Mutating a minibinder against a Tobe domain protein

A phenylalanine stood out among the side chains of the binding site on this target, a Tobe domain protein from Sulfurihydrogenibium. It lay on a strand near several aliphatic residues, with polar and charged loops nearby. No binding was measured: every structure and outcome described here came from computational prediction.

Target sequence: MNTIQAYVVSVEFTDTISQVKLSTELGDFYCIVLENPNTVDYLKVGKSVKLIFKENDFIFSKEKIFKINTFEGEIKSITFGEIFSAINFQAKNYQFSAILSKYEAEDFKVDDKIYIYIKPTNIILEV

Starting minibinder, 85 residues: GKKLSREEMEIIVDVLLNRYDYDREEVLKAIREKFPPDEVKELEKVLDEKLKNMSFFEQHREEYLEFRKKWEEEEKDKEGEEGNN

Backbone model:
């Protein structure tokens, strides 16, 4: 499971949507949740939470493209399937499993250094 | 007022589509549970607009879920074999 440790730095919210800024070993992340800090305790500044990333939510590139929610990693293994390919990559002390379409995966090879981006709407918070 | 902007509606739908693995019926159920009927109507329009431009993973949802399940089982076996340093 793709999980990293984080703590809540700040929350900007409406009645419906909260944008949460989180500090992690991999840098700062912005996450969108449909919860309000006035109704849930884990959205309070200083709370420790886990970020969960789904295997198909990693966007790989060879160059840095995005200003937020981006970090560097290195590909450790690739398993090619007919439609999808699985990529294990490492970033600092974390190991991650990604699943890309075969068309995306063909641009990468083992030992490639890559940039990873995750959309703010695609991060899951766990308490 | 308190009406959702188009941008807010797109964000809400994006969060829910990701949460429910692109399953239209689960997303619509979550929308109906959280929002009043007039907002549900508008959110459903946004949902259907986004589903017209389905990603590769959405087009191959069943195949993706099966591949992910097999991959997760293989990774668990590797973790059990190698141990920690």
């Amino acid at each position: 499971m793709n999980t990293i440790q984080a703590y809540v730095v700040s929350v900007e919210f409406t009645d419906t949507i909260s944008q949460v800024k989180l500090s992690t070993e991999l840098g700062d992340f912005y996450c969108i949740v449909l919860e309000n800090p006035n109704t849930v305790d884990y959205l309070k500044v200083g709370k420790s939470v886990k970020l969960i990333f789904k295997e198909n939510d990693f966007i790989f590139s060879k160059e840095k493209i995005f200003k937020i929610n981006t970090f560097e990693g290195e590909i450790k293994s690739i398993t090619f399937g007919e439609i999808f390919s699985a990529i294990n990559f490492q970033a600092k002390n974390y190991q991650f499993s990604a699943i890309l379409s075969k068309y995306e995966a063909e641009d990468f090879k083992v030992d490639d250094k890559i940039y990873i981006y995750i959309k703010p709407t695609n991060i899951i918070l766990e308490v | 007022g308190k009406k959702l902007s188009r941008e807010e509606m797109e964000i809400i739908v994006d969060v829910l589509l990701n949460r429910y693995d692109y399953d239209r019926e689960e997303v619509l159920k979550a929308i109906r549970e959280k929002f009043p009927p007039d907002e549900v109507k508008e959110l459903e329009k946004v949902l259907d607009e986004k589903l017209k431009n389905m990603s590769f993973f959405e087009q191959h949802r069943e195949e993706y879920l099966e591949f992910r399940k097999k991959w997760e089982e293989e990774e668990k076996d590797k973790e059990g074999e190698e141990g920690n340093n």

In the starting model, binder helix 1 ran across target I17, I32, L34 and T121. Binder helix 4 and the loop before it covered the phenylalanine, target F84, along with target I83, A86 and I99. All mutations were in the binder. Each trial was built on and compared with the best design so far, called the reference, which was initially the starting design.

Trial 1. I12G/N18L/F67R was predicted to be strongly deleterious. In the reference, binder I12 packed against target T16, I17 and L34, binder N18 hydrogen-bonded to target K54, D57 and N122, and binder F67 lay on target F84, S85, A86 and I99. The mutant could not be placed with confidence. It had removed a hydrophobic side chain, stripped a polar one of its hydrogen-bonding groups and put a charge at a largely nonpolar contact, any of which might have been costly.

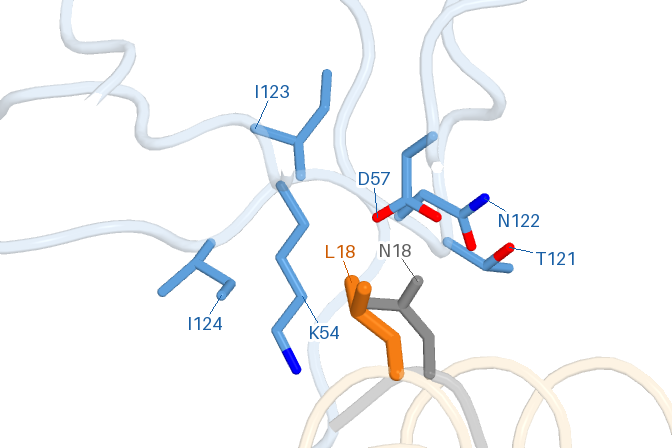
N18L near target K54, D57 and N122, with the old side chain gray, the new one orange and target residues blue. In every panel, a dashed line is a polar contact in that particular model; the text follows the consensus of the predictions, so the two can differ.

Trial 2. H60N/W71F/E72Y was predicted to improve binding and became the reference. On helix 4, binder E72 had sat close to the like-charged target E55. The tyrosine hydrogen-bonded to that glutamate and packed against it and target M1 and S97, while binder R68 gained a salt bridge to it. Binder F71 kept target A86 but exchanged N88 and I99 for T79 and S97, and binder N60 reached target I83 as well as F84. Relief of charge repulsion was a plausible cause, although no mutation was tested alone.

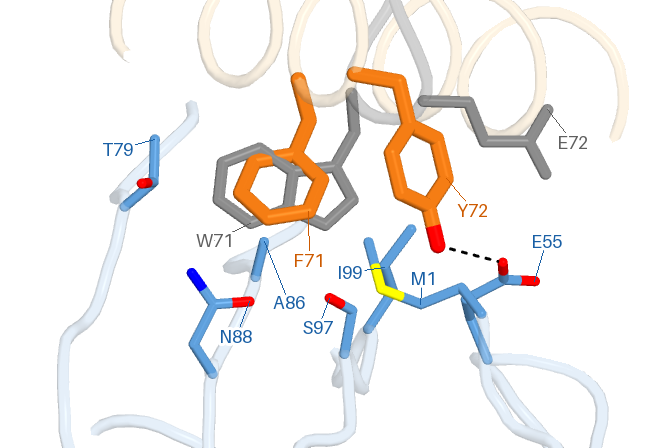
W71F and E72Y with target E55, T79, A86 and S97.

Trial 3. For F35S/N60L/F67D, the prediction was a severe impairment of binding. Binder D67 hydrogen-bonded to the backbone of target I83 and F84, but gave up the ring's broad packing, probably a poor exchange on a hydrophobic surface. Binder S35 lost the phenylalanine's contact with target T16, and binder L60 only grazed target F84.

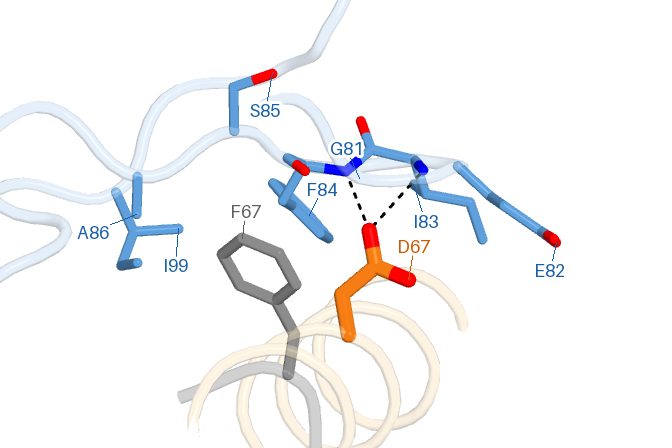
F67D beside target I83, F84, A86 and I99.

Trial 4. I12L/N18W/F67Q was predicted to be highly deleterious. No reliable bound arrangement emerged, so new contacts could not be assessed. Tryptophan may have been too bulky for the polar site of binder N18, and glutamine was an unlikely substitute for the aromatic packing of binder F67. Even the conservative change at binder I12 altered the shape presented to target I17 and L34.

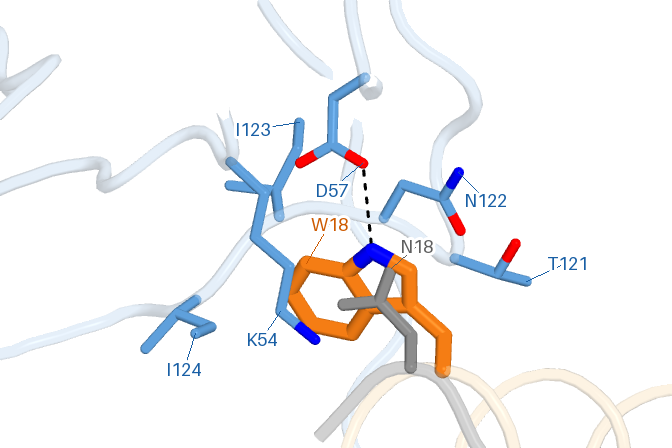
N18W near target K54, D57 and N122.

Trial 5. E8Y/E63N/E75N was predicted to impair binding. Binder Y8 still packed on target I17, binder N63 still met target I83, and position 75 remained marginal to target N88. Elsewhere, binder L4, N60 and F67 lost contact with target T16, I83 and G81, respectively. The mutated residues' own contacts offered no clear explanation.

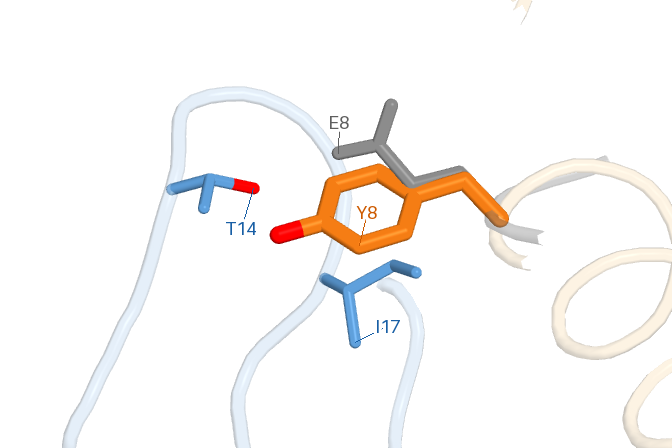
E8Y beside target T14 and I17.

Trial 6. A large deleterious effect was predicted for K34R/F35A/Y64E. Binder Y64 had packed against target N56, F84 and I99; the glutamate hydrogen-bonded to N56 but no longer reached I99. Binder A35 left target T16. Binder R34 preserved the lysine's hydrogen bond to the backbone of target L34 and added a salt bridge to target E35. The new polar contacts apparently could not make up for the loss of two aromatic rings.

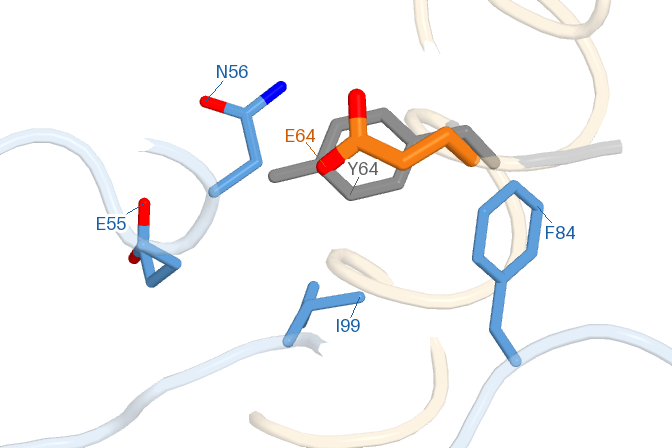
Y64E with target N56, F84 and I99.

Trial 7. N18Y/R68F/F71I was predicted to impair binding greatly. Binder Y18 retained hydrogen bonds in the polar site and extended to target I123 and I124. On helix 4, however, binder F68 could not form the arginine's salt bridge to target E55, binder Y72 also lost that glutamate, and binder I71 fell short of target S97. Added contacts at one position did not ensure a better design.

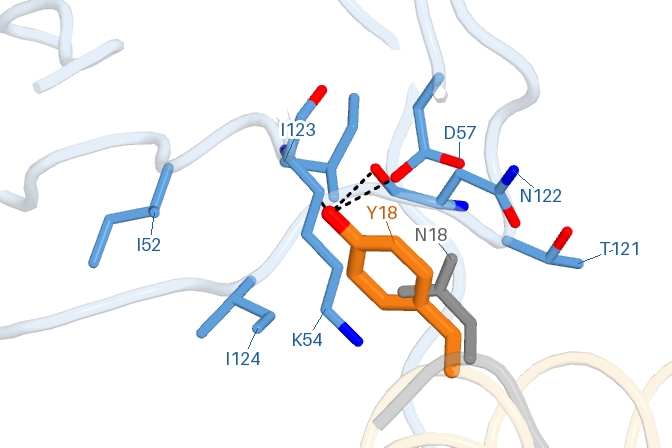
N18Y among target K54, D57, N122, I123 and I124.

Trial 8. F57L/E63D/E74Y was predicted to be deleterious. Binder F57, in the loop before helix 4, had spanned target N56, F84, I99 and L100, whereas the smaller leucine reached only N56 and F84. Binder D63 kept target I83, and position 74 scarcely met target T79 with either side chain. Reduced hydrophobic coverage at position 57 was the most apparent cost.

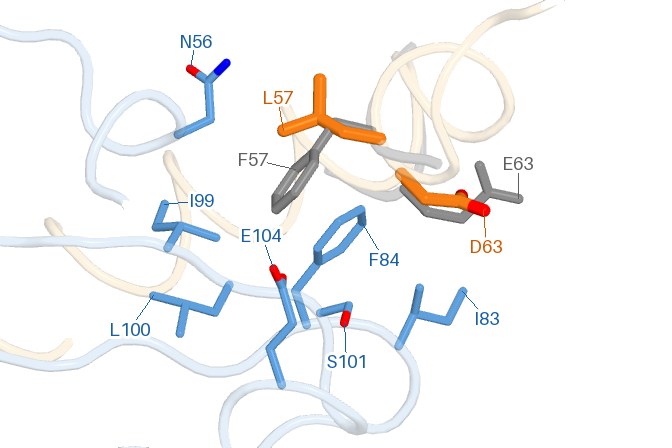
F57L and E63D with target N56, I83, F84, I99 and L100.

Trial 9. Binding was predicted to be impaired by E8T/R68L/Y72R. The salt bridge to target E55 moved from binder position 68 to 72, but the tyrosine's packing on target M1, E55 and S97 disappeared. Binder L68 still packed on target E55 and I99, and binder T8 on target I17, while the hydrogen bonds of binder N18 rearranged. A positive charge near the glutamate did not seem sufficient in itself.

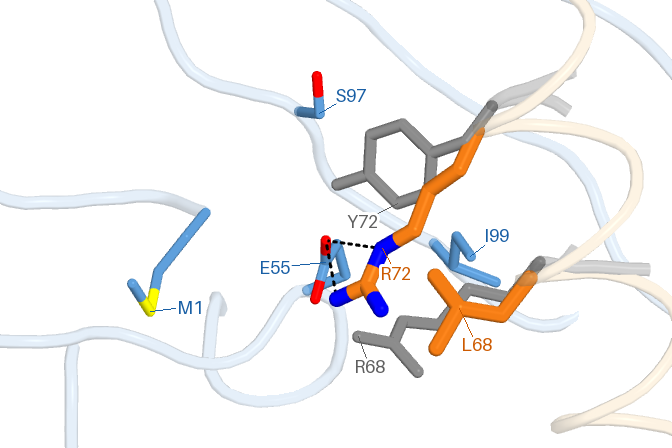
R68L and Y72R around target M1, E55, S97 and I99.

Trial 10. L16V/N18S/E63L was predicted to have a deleterious effect. Both changes on helix 1 shortened a side chain: binder V16 withdrew almost entirely from target L34, and binder S18 bonded to target K54 but lost the hydrogen bonds to D57 and N122. Binder L63 kept target I83. Serine, though polar, probably lacked the reach of asparagine, whose amide can both donate and accept hydrogen bonds.

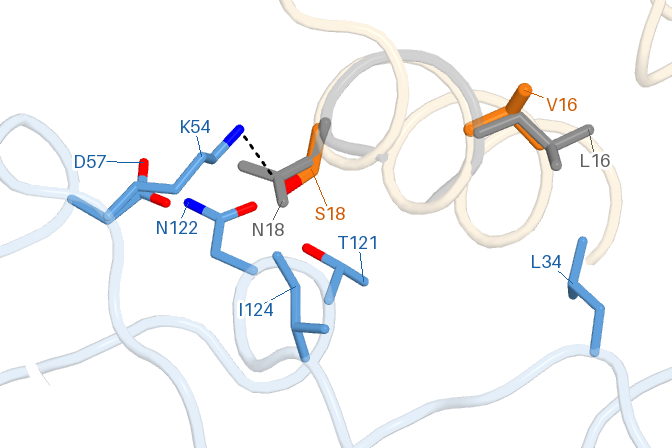
N18S and L16V with target L34, K54, D57 and N122.

Trial 11. D14F/F35I/R68K was predicted to be very deleterious. Binder F14 packed on target T121 as the aspartate had, and binder K68 preserved both the salt bridge to target E55 and the contact with I99. Binder I35, however, barely reached target T16, and binder K34 lost its hydrogen bond to the backbone of target L34. As in trials 3 and 6, replacing binder F35 accompanied a large setback, suggesting that its ring might support the local structure.

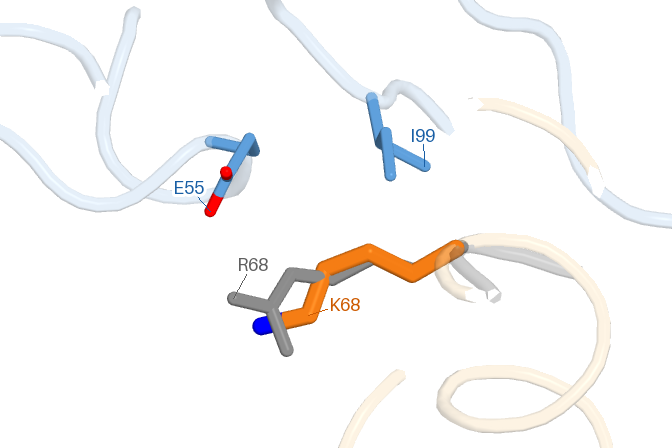
R68K beside target E55 and I99.

Trial 12. F56I/E75Q/D77I was predicted to be beneficial and was carried forward as the new reference. Binder I56 kept the phenylalanine's packing on target I83 and F84 but lost S101. Binder Q75 remained at the fringe of target N88, and position 77 had no persistent target contact before or after. The contacts did not explain the gain, which could not be assigned to any one mutation.

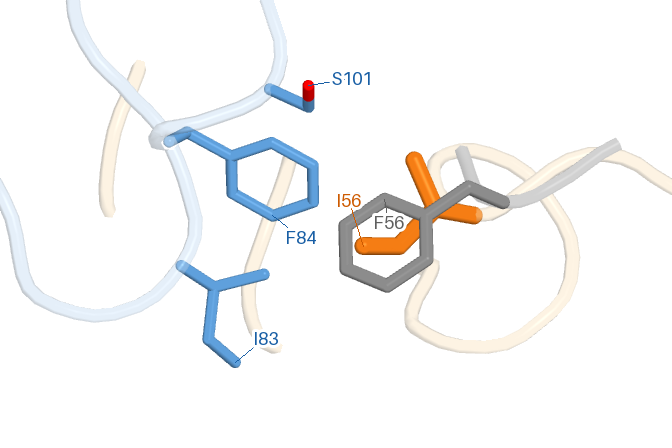
F56I with target I83, F84 and S101.

Trial 13. F57M/E63Q/F67L was predicted to impair binding severely. Binder M57 retained only target N56, and binder L67 kept target F84 and I99 but lost S85 and A86. Binder Q63 shifted from target I83 to F84, and binder R68 lost target I99. Both phenylalanine replacements were hydrophobic, so the breadth of a flat ring probably mattered in addition to its nonpolar character.

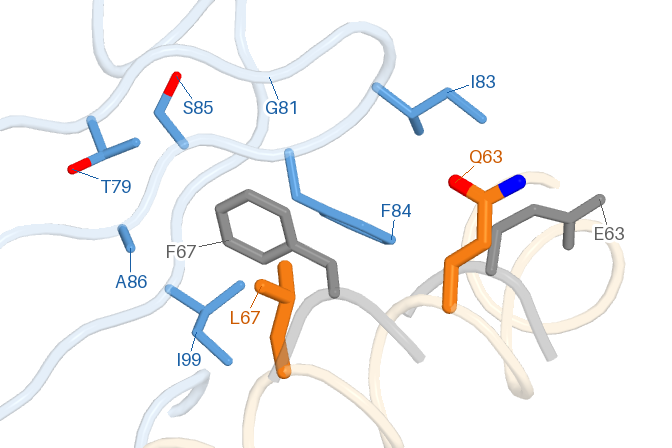
F67L and E63Q near target I83, F84, S85, A86 and I99.

Trial 14. E39Q/Q59K/K70E was predicted to be essentially neutral, and the reference was retained. These binder positions, in helix 3, the loop before helix 4 and helix 4 itself, had no lasting contact with the target in either design. Their charges could be changed together with little effect, as might be expected away from the interface.

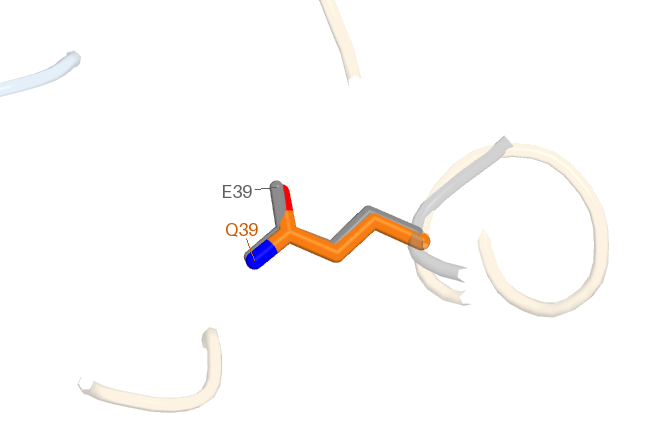
E39Q, with no target residue close enough to be drawn.

Trial 15. The predicted effect of I12V/F57L/Q75R was strongly deleterious. Binder V12 kept target I17 and L34, and binder R75 gained a hydrogen bond to target S97. As in trial 8, binder L57 failed to reach target I99 and L100; binder I56 and F71 also lost target I83 and T79, respectively. Thinner packing may have outweighed the added hydrogen bonding.

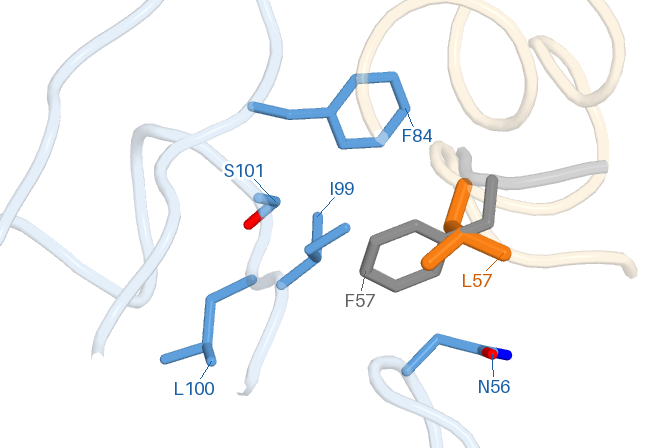
F57L with target N56, F84, I99 and L100.

Trial 16. E8K/F35H/F67Y was predicted to impair binding sharply. Binder K8 gained a salt bridge to target D15, but binder H35 only brushed target T16, and binder L4 lost that residue. Binder Y67 kept target F84, A86 and I99 while losing S85. Its hydroxyl may have fitted poorly, but the simultaneous replacement of binder F35 left the cause uncertain.

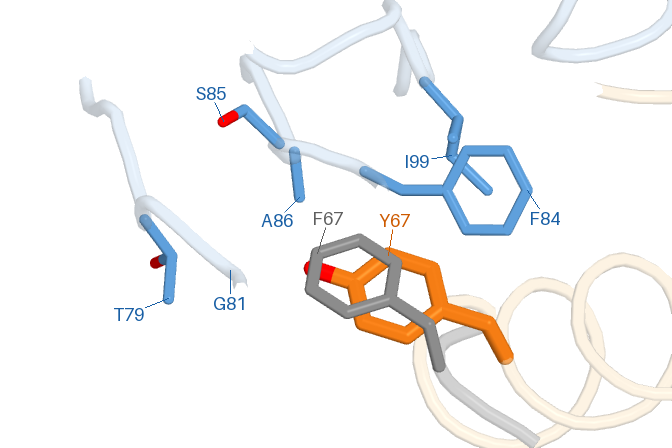
F67Y against target F84, S85, A86 and I99.

Trial 17. L4M/L16F/Y72R was predicted to be deleterious. Binder M4 lost the leucine's contact with target T16, whereas binder F16 still packed on target L34. Binder R72 formed a salt bridge to target E55 but lost S97, and binder R68 gave up its own bridge and lay near the like-charged target K54. Together with trial 9, this suggested that tyrosine suited position 72 better than arginine did.

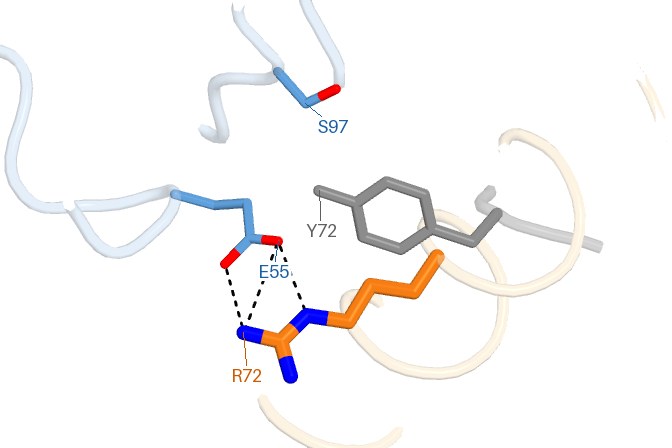
Y72R beside target E55 and S97.

Trial 18. R19E/F35L/F71S was predicted to be strongly deleterious. Binder F71 had covered target T79, A86 and S97, but serine made only slight contact with A86. Binder L35 hardly reached target T16, and binder E19 lost the arginine's faint contact with target I124. Hydrogen bonds from binder N18 and K34 were also disturbed. Shrinking two aromatic side chains was a likely contributor.

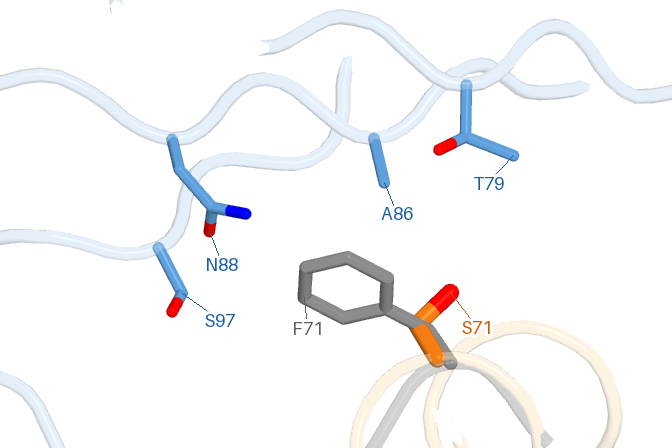
F71S near target T79, A86 and S97.

The best design overall came from trial 12 and combined F56I/E75Q/D77I with H60N/W71F/E72Y from trial 2. It was predicted to improve binding greatly over the start, and its interface was modelled with confidence.

Final minibinder: GKKLSREEMEIIVDVLLNRYDYDREEVLKAIREKFPPDEVKELEKVLDEKLKNMSIFEQNREEYLEFRKKFYEEQKIKEGEEGNN

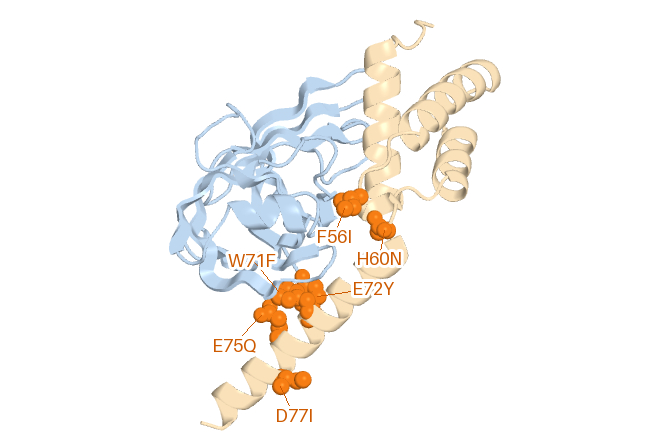
The final complex, with the target pale blue, the binder pale orange and side chains that differ from the start as orange spheres.

Because mutations were always combined, the preferences of individual positions remained inferences. The predictions favored broad aromatic coverage of target F84, A86 and I99, supplied by binder F57, Y64, F67 and F71, with isoleucine acceptable at binder position 56. Beside target E55 they favored arginine at binder position 68 and tyrosine at 72. On helix 1, they favored keeping the aliphatic binder I12, V15 and L16 against target L34 and its neighbors, and binder N18 for hydrogen bonds to target K54, D57 and N122. Binder F35, over target T16, was also best retained: every design that replaced it or binder F67 fared much worse.

The changes to avoid, by the same predictions, were placing an acidic residue next to target E55, shortening side chains that spanned several target residues, and trading aromatic packing for a new hydrogen bond or salt bridge.